# Antibody swaps against Phosphoesterase

Target, Phosphoesterase: MKKILLISDTHGYLDPRLMPHITWADEVWHAGDIGKESVLDAIEALKPVRAVWGNIDSGEMRRRLKEELRFDCEGMDVWMTHIGGYPGRYDRRIVERLKKDPPGMFICGHSHILKVIYDKNLQLLHVNPGAAGKHGIHHVITAIRMEIDQGKVKELSIVEWPRKNISGSDPSNEPTPRLSGSPEGQE

Starting antibody Fv, numbered sequentially along each chain: VH: EVQLVQSGAEVKKPGESLKISCKGSGNTFTVAFIGWVRQMPGKGLEWMGMIDLLEGETRYSPSFQGQVTISADKSITTAYLQWSSLKASDTAMYYCAKFPIPRIDARGRPWGQGTLVTVSS VL: DIVMTQTPLSSPVTLGQPASISCRSSQSLLDSDGESQLSWLQQRPGQPPRLLIYKASNRESGVPDRFSGSGAGTDFTLKISRVEAEDVGVYYCMQERYLPYTFGGGTKVEIK

Modelled complex:
């Protein structure tokens, strides 16, 4: 069994509130738009990382990472890429390959919209962790925690915070992050 | 988060509207469907439909399609069951429960305490 | 729609003795992972249903180990190894493989 923290779209900012969840995880998966190598380096200093580059990542990041990863995790066949769409509207670059050789889990980022959708036609779980950075128009920061074993997701939870509030909050005494549904969505 | 708390009992007349609620309690959100189950007096259980609180997708039993509306407000972790025009035959106990999304095991599958709806003239 | 047939309809049992409840589905409940999407519920008098067993044989957290589920595909069994007074109620099987989800007719367990 492996404990996974799935994040995306950090845009150069590693929120300190992620630290307890990085500590909880066995591995961290990053679905792209990392923003700076320092974000990836900080996570890698703590846990094994699987990451892809996203549309804002350039130069050294793209030399360090791949556009797509396909790998096994505890018997789950995982395909991760930053821009892949979602069930019914898969990206043109992906859709034909996805139909020919579907994974058990297809992970994307890019939209900044948290999604967990079962595609019954391809028999795959589509996952987007939303945005973990402070950049963008969404009111919340999100990540996904997953427990994977025997080719199955044993539990999937959402971790959510309000986007950074500069005034007055004491992070050491913050309540347990409230897990509510997706941010109100604009993609 | 391991409990579902439903709104209180209702006494209504035929033709009236009604909206009952099912609220998740606790500090953690797991990804699941919230479903509604009817139990008519002295009868077994009937699955009416369910809603994905995260994605908003609804699924209805054909027997209840067009008879009720299932909706949600994910900001307060609440699902709703609604009638636009109640019938005497809607008199029943209504339960909500967590149902798993395919390929995601749901740890903790609570049922709500039930909401008794009585429809009589 | 998948028809779920439970037997017996009523199971009067002496305290401390075993009880066995059968459930049969009109179609196989196996999913693509080889797991049968069959749950067992308990409804005590005047109370809401409570999940006992999911995926045919897995006990829900907090359910005593005297409850066990077995079977696969179309034929399933719930066993109570030693019936206690608190086990009085109606037991339902429920399939979660195909929409709409459907229940068995129920089996009443009572102390004789």
């Amino acid at each position: 069994m492996k404990k996974i923290l799935l994040i995306s779209d950090t845009h150069g900012y590693l929120d300190p509130r992620l630290m307890p969840h990085i500590t909880w995880a066995d591995e961290v998966w990053h679905a792209g738009d990392i923003g700076k190598e320092s974000v990836l380096d900080a996570i890698e200093a703590l846990k094994p990382v699987r990451a892809v580059w996203g549309n804002i990542d350039s130069g050294e990041m793209r030399r360090r990472l791949k556009e797509e990863l396909r790998f096994d995790c505890e018997g789950m066949d995982v395909w991760m890429t930053h821009i892949g769409g979602y069930p019914g509207r898969y990206d043109r670059r992906i859709v034909e390959r996805l139909k020919k050789d579907p994974p058990g889990m297809f992970i994307c980022g890019h939209s900044h919209i948290l999604k967990v959708i079962y595609d019954k036609n391809l028999q795959l779980l589509h996952v987007n962790p939303g945005a973990a950075g402070k950049h963008g128009i969404h009111h919340v920061i999100t990540a996904i925690r997953m427990e994977i074993d025997q080719g199955k997701v044993k539990e999937l939870s959402i971790v959510e915070w309000p986007r950074k509030n500069i005034s007055g909050s004491d992070p050491s005494n913050e309540p347990t992050p409230r897990l509510s549904g997706s941010p109100e969505g604009q993609e | 988060e391991v409990q579902l708390v439903q709104s209180g009992a209702e006494v209504k007349k035929p033709g009236e509207s009604l909206k009952i609620s099912c609220k998740g309690s606790g500090n953690t959100f797991t990804v699941a469907f919230i479903g509604w189950v009817r139990q008519m007096p002295g009868k077994g259980l009937e699955w009416m439909g369910m809603i994905d609180l995260l994605e908003g997708e609804t699924r209805y039993s054909p027997s209840f399609q067009g008879q009720v509306t299932i909706s949600a407000d994910k900001s307060i972790t609440t699902a709703y069951l609604q009638w636009s025009s109640l019938k005497a035959s809607d008199t029943a106990m209504y339960y909500c429960a967590k149902f798993p999304i395919p390929r995601i095991d749901a740890r903790g599958r609570p049922w709500g305490q039930g909401t008794l709806v009585t429809v009589s003239s | 729609d998948i028809v779920m047939t439970q037997t017996p309809l009523s199971s009067p049992v002496t305290l401390g003795q075993p009880a066995s409840i059968s459930c049969r589905s009109s179609q196989s409940l196996l999913d693509s992972d080889g797991e049968s999407q069959l749950s067992w519920l308990q409804q005590r008098p005047g109370q809401p249903p409570r999940l006992l067993i999911y995926k045919a044989s897995n006990r829900e957290s907090g359910v005593p180990d005297r409850f066990s589920g077995s079977g696969a595909g179309t034929d399933f069994t719930l066993k109570i190894s030693r019936v206690e007074a608190e086990d009085v109620g109606v037991y339902y099987c429920m399939q979660e493989r195909y929409l709409p989800y459907t229940f068995g007719g129920g089996t009443k367990v009572e102390i004789k």

All structures and effects on binding are computed from a model's assessment of the interface, not measured.

## The CDR-H1 edge and its neighbours

Q: What does heavy-chain Phe29Ile/Ala106Leu with light-chain Ser32Gly do?

A: It is predicted to boost binding and becomes the working design. In a shifted pose, Ile29 trades phenylalanine's contacts with target Ile158 and Leu179 for a backbone hydrogen bond to Ile158. Leu106 in CDR-H3 grazes target Lys154, while Gly32 in CDR-L1 loses a faint contact with target Gln123. No single swap can take the credit.

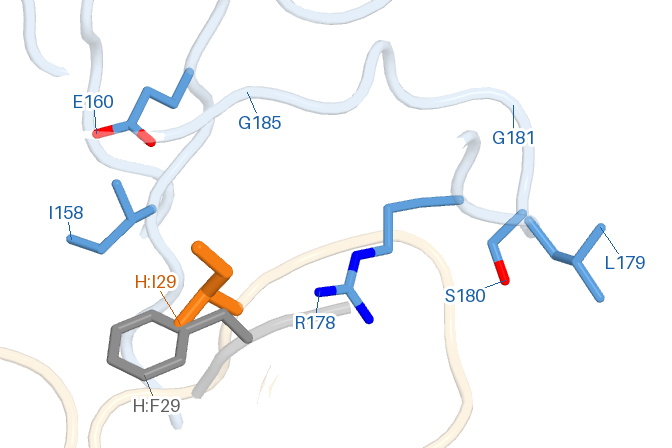
Heavy-chain Phe29Ile near target Ile158 and Leu179, with the old side chain gray, the new one orange and target residues blue. Throughout, dashed lines are the polar contacts of just the one model drawn; a bond that most other predictions lack is treated as absent in the text.

Q: How does heavy-chain Asn27Tyr/Arg107Glu fare?

A: The calculation disfavors it. Tyr27 loses asparagine's light contacts with target residues 178–182. Arg107 forms salt bridges with target Glu147 and Glu155, whereas Glu107 lies against target Tyr118 and Lys120 in a different pose. Repulsion from the acidic pair is a plausible cause.

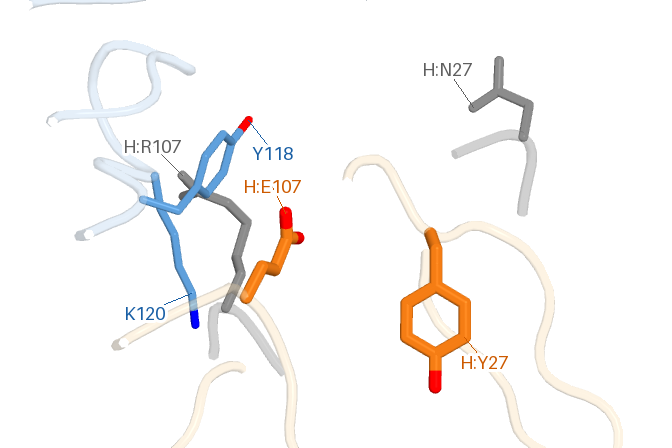
Heavy-chain Asn27Tyr/Arg107Glu with target Tyr118 and Lys120, the old binder overlaid on the new pose.

Q: What about heavy-chain Ile29Phe/Arg107Lys?

A: This mutant is favored by the calculation and carried forward. The restored Phe29 keeps the backbone bond and adds contact with target Ile158 and Arg178. Lys107, still positive, bridges to target Glu147 and rests against Glu155. The pose shifts, and heavy-chain Thr30 also meets that glutamate.

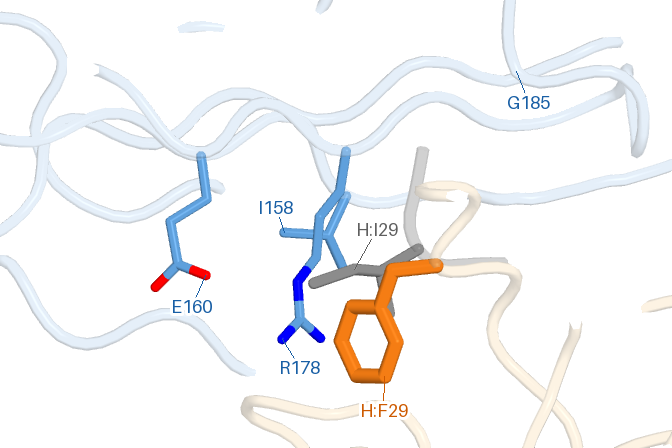
Heavy-chain Ile29Phe near target Ile158 and Arg178.

Q: What follows from heavy-chain Thr28Val/Thr30Asn?

A: The pair is predicted to diminish binding. Val28 gains contact with target Ser157, and Asn30 replaces threonine's packing against target Glu155 with hydrogen bonds to Glu155 and Ser157. These added contacts do not explain the result.

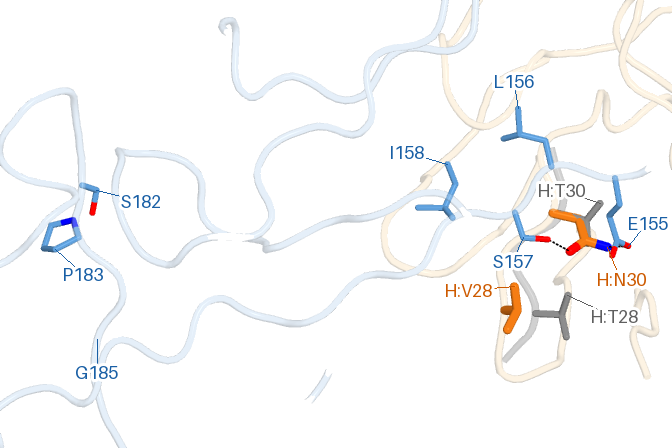
Heavy-chain Thr28Val/Thr30Asn near target Glu155 and Ser157.

## Across the heavy-chain loops

Q: How does heavy-chain Thr28Asn/Val31Trp/Arg103Glu compare with the working design?

A: The calculation strongly disfavors it. Trp31 keeps valine's contacts with target Val116, Leu156 and Ile158 but loses the backbone bond to Leu156, perhaps through its bulk. Asn28 and Glu103 gain hydrogen bonds to target Glu155 and Val153, respectively, but the pose shifts and heavy-chain Glu55 loses its salt bridge to target Lys115.

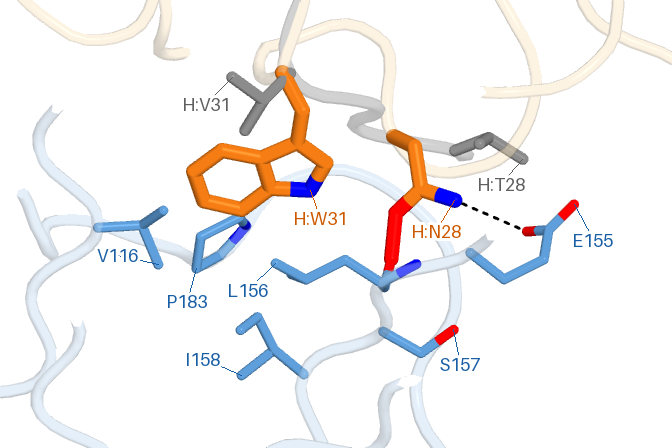
Heavy-chain Thr28Asn/Val31Trp near target Glu155 and Leu156, the old binder overlaid on the new pose.

Q: What happens with heavy-chain Phe29Leu/Leu54Tyr/Ile104Tyr?

A: Predicted binding diminishes sharply, and the model cannot place the antibody reliably. In the working design, Leu54 in CDR-H2 meets target Leu114 and Val116, and Ile104 in CDR-H3 meets target Leu125 and Leu156. Tyrosines may be too large or polar for these hydrophobic patches, though losing the Phe29 ring could also matter.

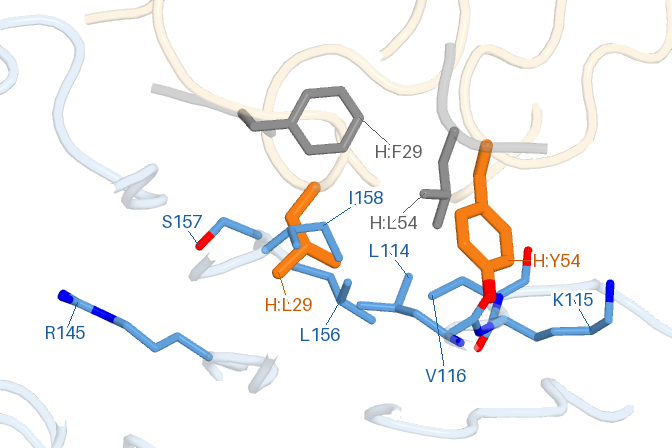
Heavy-chain Phe29Leu/Leu54Tyr overlaid on the earlier pose, near target Leu114, Val116 and Ile158.

Q: And heavy-chain Asn27Asp/Glu55Pro/Arg103Leu?

A: It is strongly disfavored by the calculation. Pro55 gives up glutamate's salt bridge to target Lys115, hydrogen bond to the Val116 backbone and contact with Ile117. That loss plausibly outweighs Leu103 reaching beyond target Tyr118 to Leu124 and Leu125. Asp27 loses only a brush with target Pro177.

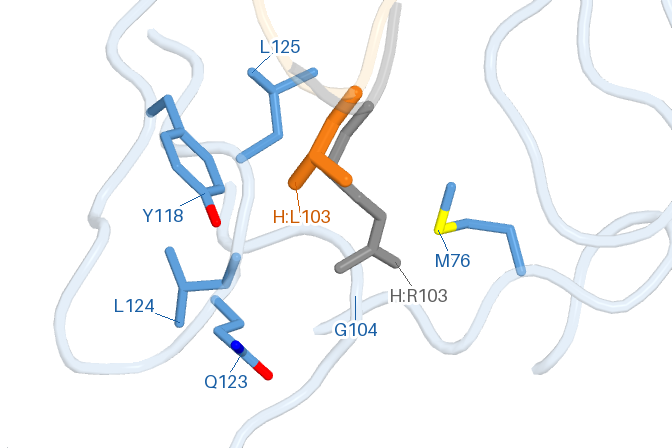
Heavy-chain Arg103Leu near target Tyr118, Leu124 and Leu125.

## CDR-H3 and the surrounding contacts

Q: What is the effect of heavy-chain Arg103Gly/Asp105Glu?

A: It is predicted to boost binding, and both swaps enter the working design. Arg103 leans on target Tyr118, whereas Gly103 only skims that area. Glu105 keeps aspartate's backbone bond to target Val153 and salt bridge to Lys154, and also contacts target Lys152. Longer reach at 105, less bulk at 103, or both may help.

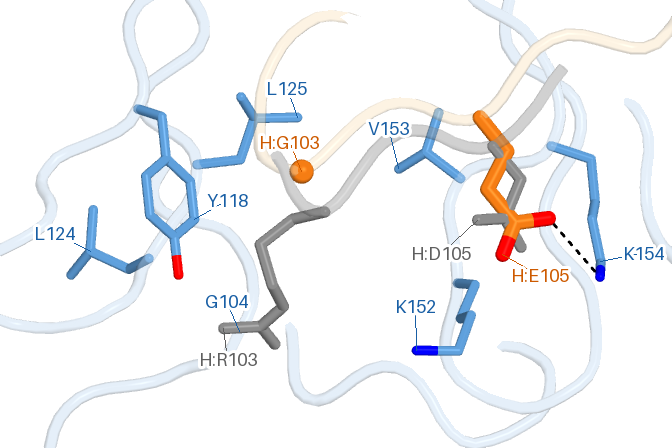
Heavy-chain Arg103Gly/Asp105Glu near target Tyr118, Lys152 and Lys154.

Q: How does heavy-chain Thr28Tyr/Lys107Val fare?

A: The calculation disfavors this mutant. In a shifted pose, Tyr28 reaches target His21, Arg145 and Val159, where threonine has no lasting contact. Val107 touches target Lys154 and Glu155 but cannot form the salt bridge to Glu147, again suggesting that positive charge matters here.

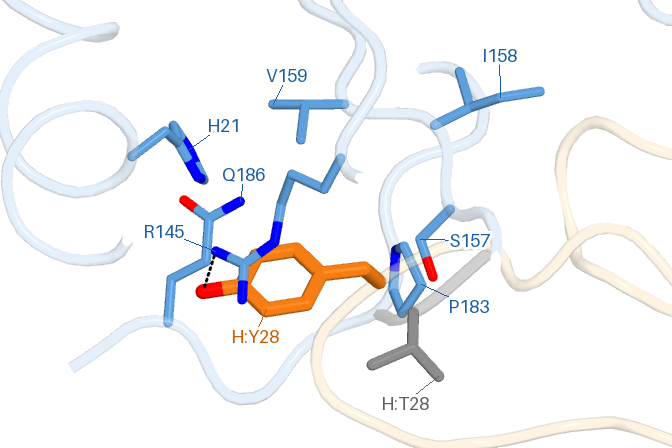
Heavy-chain Thr28Tyr near target His21, Arg145 and Val159.

Q: What does heavy-chain Thr30Tyr/Val31Leu/Glu105Asp do?

A: It is predicted to diminish binding greatly, and its placement is too uncertain to read contacts from. The swaps enlarge Thr30, beside target Glu155, and Val31, bonded to the target Leu156 backbone, while shortening the acid at 105. Crowding along this target strand is one possible explanation.

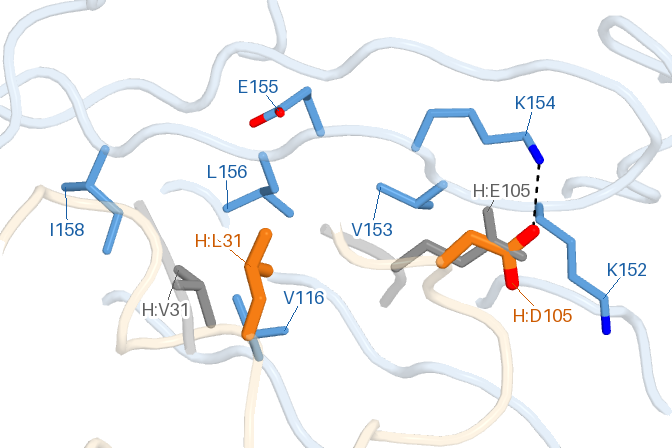
Heavy-chain Val31Leu/Glu105Asp near target Lys152, Lys154 and Leu156.

Q: What about heavy-chain Phe29Ile/Glu105Asp?

A: Predicted binding diminishes. Both backbone bonds and the salt bridge to target Lys154 survive, but Ile29 loses the packing against target Ile158, and Asp105 no longer contacts target Lys152. Side-chain reach seems to add something beyond backbone pairing.

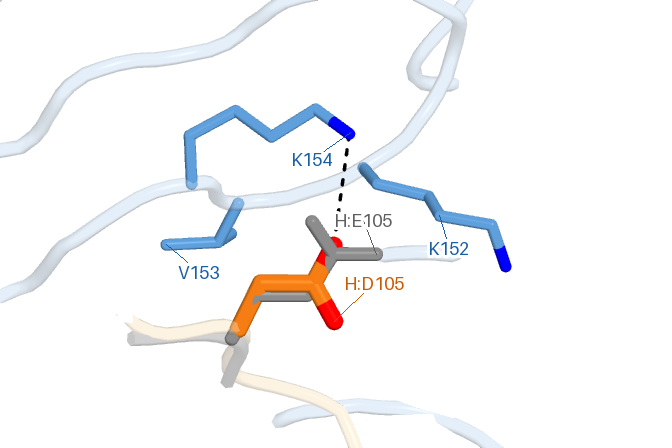
Heavy-chain Glu105Asp near target Lys152, Val153 and Lys154.

Q: What comes of heavy-chain Glu55Phe/Leu106Glu?

A: The calculation heavily disfavors it and finds no dependable arrangement of the complex. Leu106 has only a glancing contact with target Lys154 to lose. Glu55, however, hydrogen-bonds to the target Val116 backbone, which a phenylalanine side chain cannot do, making that swap the likelier cause.

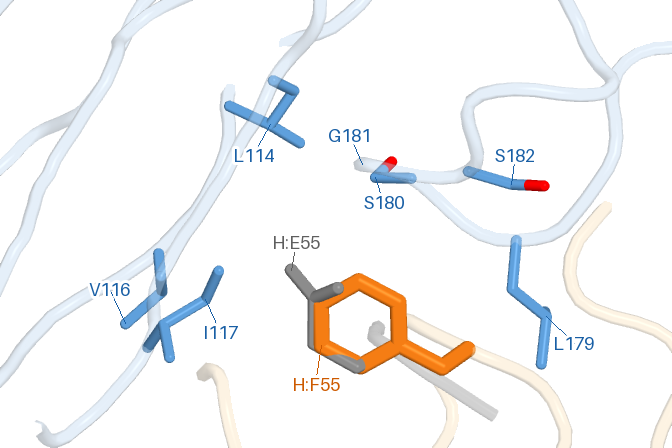
Heavy-chain Glu55Phe near target Val116 and Ile117.

Q: How does heavy-chain Gly103Trp/Glu105Leu compare?

A: Binding is predicted to diminish steeply, with no trustworthy pose. Leucine cannot replace glutamate's salt bridge to target Lys154, and tryptophan may crowd the space that glycine leaves near target Tyr118, Leu125 and Val153.

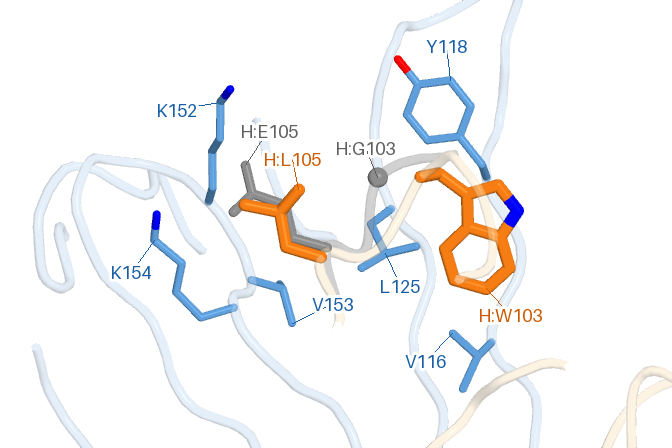
Heavy-chain Gly103Trp/Glu105Leu near target Tyr118, Leu125 and Lys154.

Q: And heavy-chain Leu54Val/Leu106Tyr?

A: This pair is disfavored by the calculation. The shorter Val54 keeps target Leu114 but exchanges Val116 for Arg178, probably a poorer hydrophobic match. Position 106 moves its faint contact from target Lys154 to Glu155. As the pose shifts, heavy-chain Lys107 gains a hydrogen bond to target Glu155 but loses packing against Glu147.

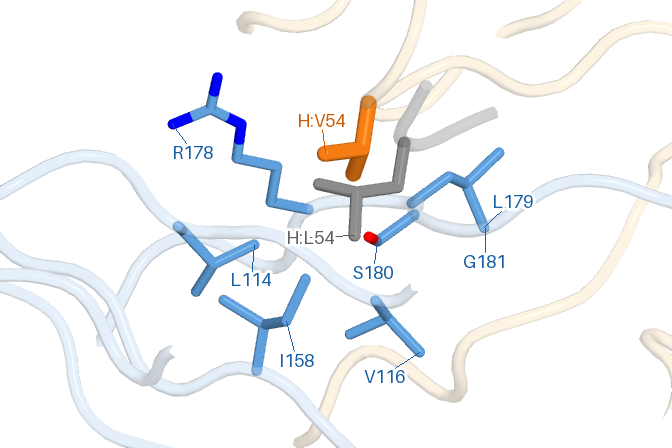
Heavy-chain Leu54Val near target Leu114, Val116 and Arg178.

## Shape and charge in CDR-H3

Q: What happens with heavy-chain Pro100Gly/Glu105Asp?

A: The mutant is predicted to diminish binding greatly. Neither residue at 100 holds a contact with the target, and Asp105 keeps the backbone bond and salt bridge. Yet the pose shifts, with heavy-chain Ile104 leaving target Leu125 for Val153. Proline may brace the loop in a way that flexible glycine cannot.

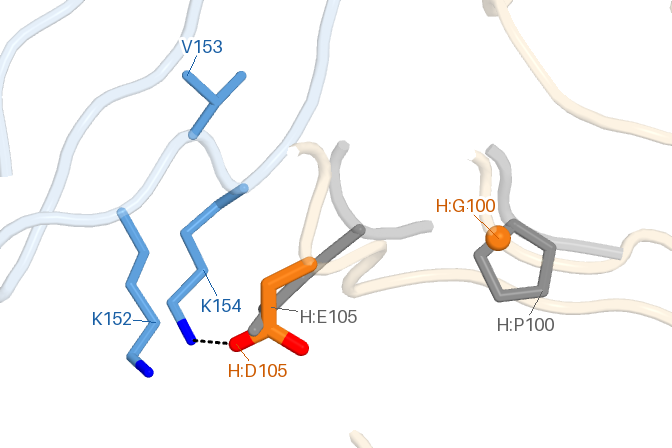
Heavy-chain Pro100Gly/Glu105Asp with target Lys152, Val153 and Lys154.

Q: What is the effect of heavy-chain Gly103Phe/Glu105Arg?

A: The calculation strongly disfavors it. Phe103 settles against target Tyr118. Arg105 keeps the backbone bond but puts positive charge beside target Lys152 and Lys154, likely turning attraction into repulsion. Light-chain Glu35 also loses its salt bridge to target Lys152.

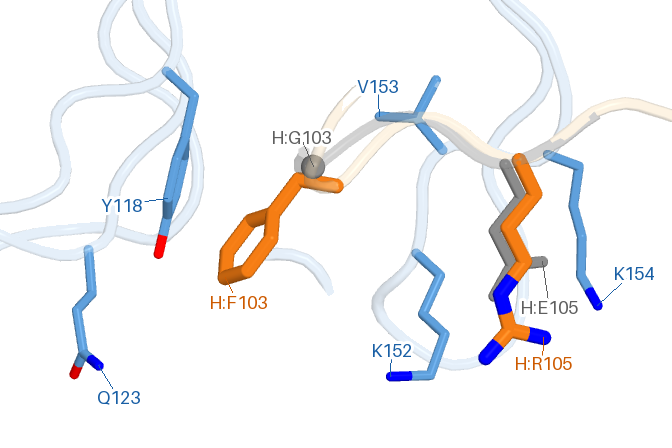
Heavy-chain Gly103Phe/Glu105Arg near target Tyr118, Lys152 and Lys154.

Q: How does heavy-chain Thr28Ile/Gly103Asn fare?

A: It is predicted to diminish binding. Ile28 gains only marginal contacts, including target His21 and Arg145. Asn103 meets target Tyr118 more fully than glycine does, while heavy-chain Glu105 loses contact with target Lys152. A side chain at 103 may alter how the loop sits.

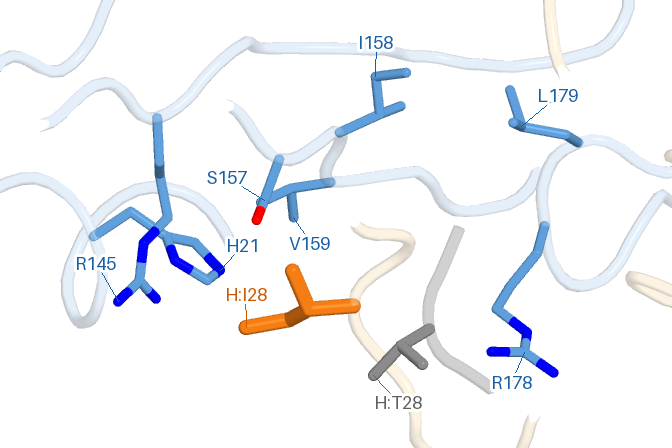
Heavy-chain Thr28Ile near target His21, Arg145 and Val159.

## The whole interface

The best design is the working design produced by heavy-chain Arg103Gly/Asp105Glu, and the calculation strongly favors it over the start. In all, it carries heavy-chain Arg103Gly/Asp105Glu/Ala106Leu/Arg107Lys and light-chain Ser32Gly.

Its sequence: VH: EVQLVQSGAEVKKPGESLKISCKGSGNTFTVAFIGWVRQMPGKGLEWMGMIDLLEGETRYSPSFQGQVTISADKSITTAYLQWSSLKASDTAMYYCAKFPIPGIELKGRPWGQGTLVTVSS VL: DIVMTQTPLSSPVTLGQPASISCRSSQSLLDGDGESQLSWLQQRPGQPPRLLIYKASNRESGVPDRFSGSGAGTDFTLKISRVEAEDVGVYYCMQERYLPYTFGGGTKVEIK

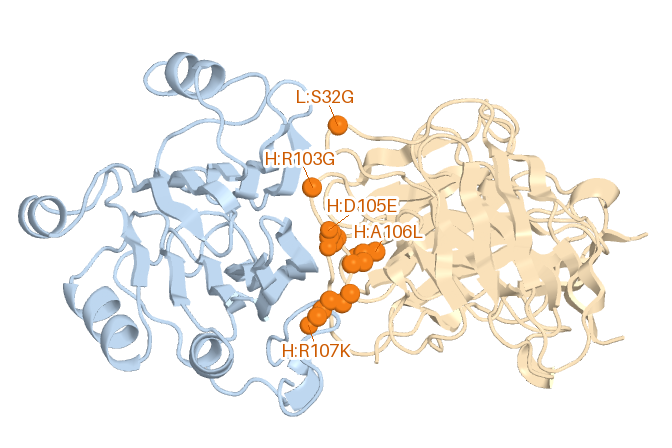
The final complex, with the target pale blue, the binder pale orange and side chains that differ from the start as orange spheres.

The predictions favor a binder that pairs its backbone with target Val153, Leu156 and Ile158, through heavy-chain positions 105, 31 and 29, respectively. Around those bonds, the preferred heavy chain has an aromatic Phe29, compact Thr30 and Val31, and aliphatic Leu54 and Ile104 against the hydrophobic patches. It also keeps Glu55 for hydrogen bonding, and Pro100 and Gly103, possibly for loop shape.

They also favor matched charges: heavy-chain Glu105 and light-chain Asp33 and Glu35 at the target's Lys152 and Lys154 patch, and heavy-chain Lys107 at target Glu147. Mutants that remove or reverse the charge at heavy-chain 105 or 107, enlarge 30 or 31, or replace Glu55 are disfavored, and extra contacts at 28 bring no predicted gain in the combinations tried. Because the swaps always come in groups, each preference for a single position remains an inference.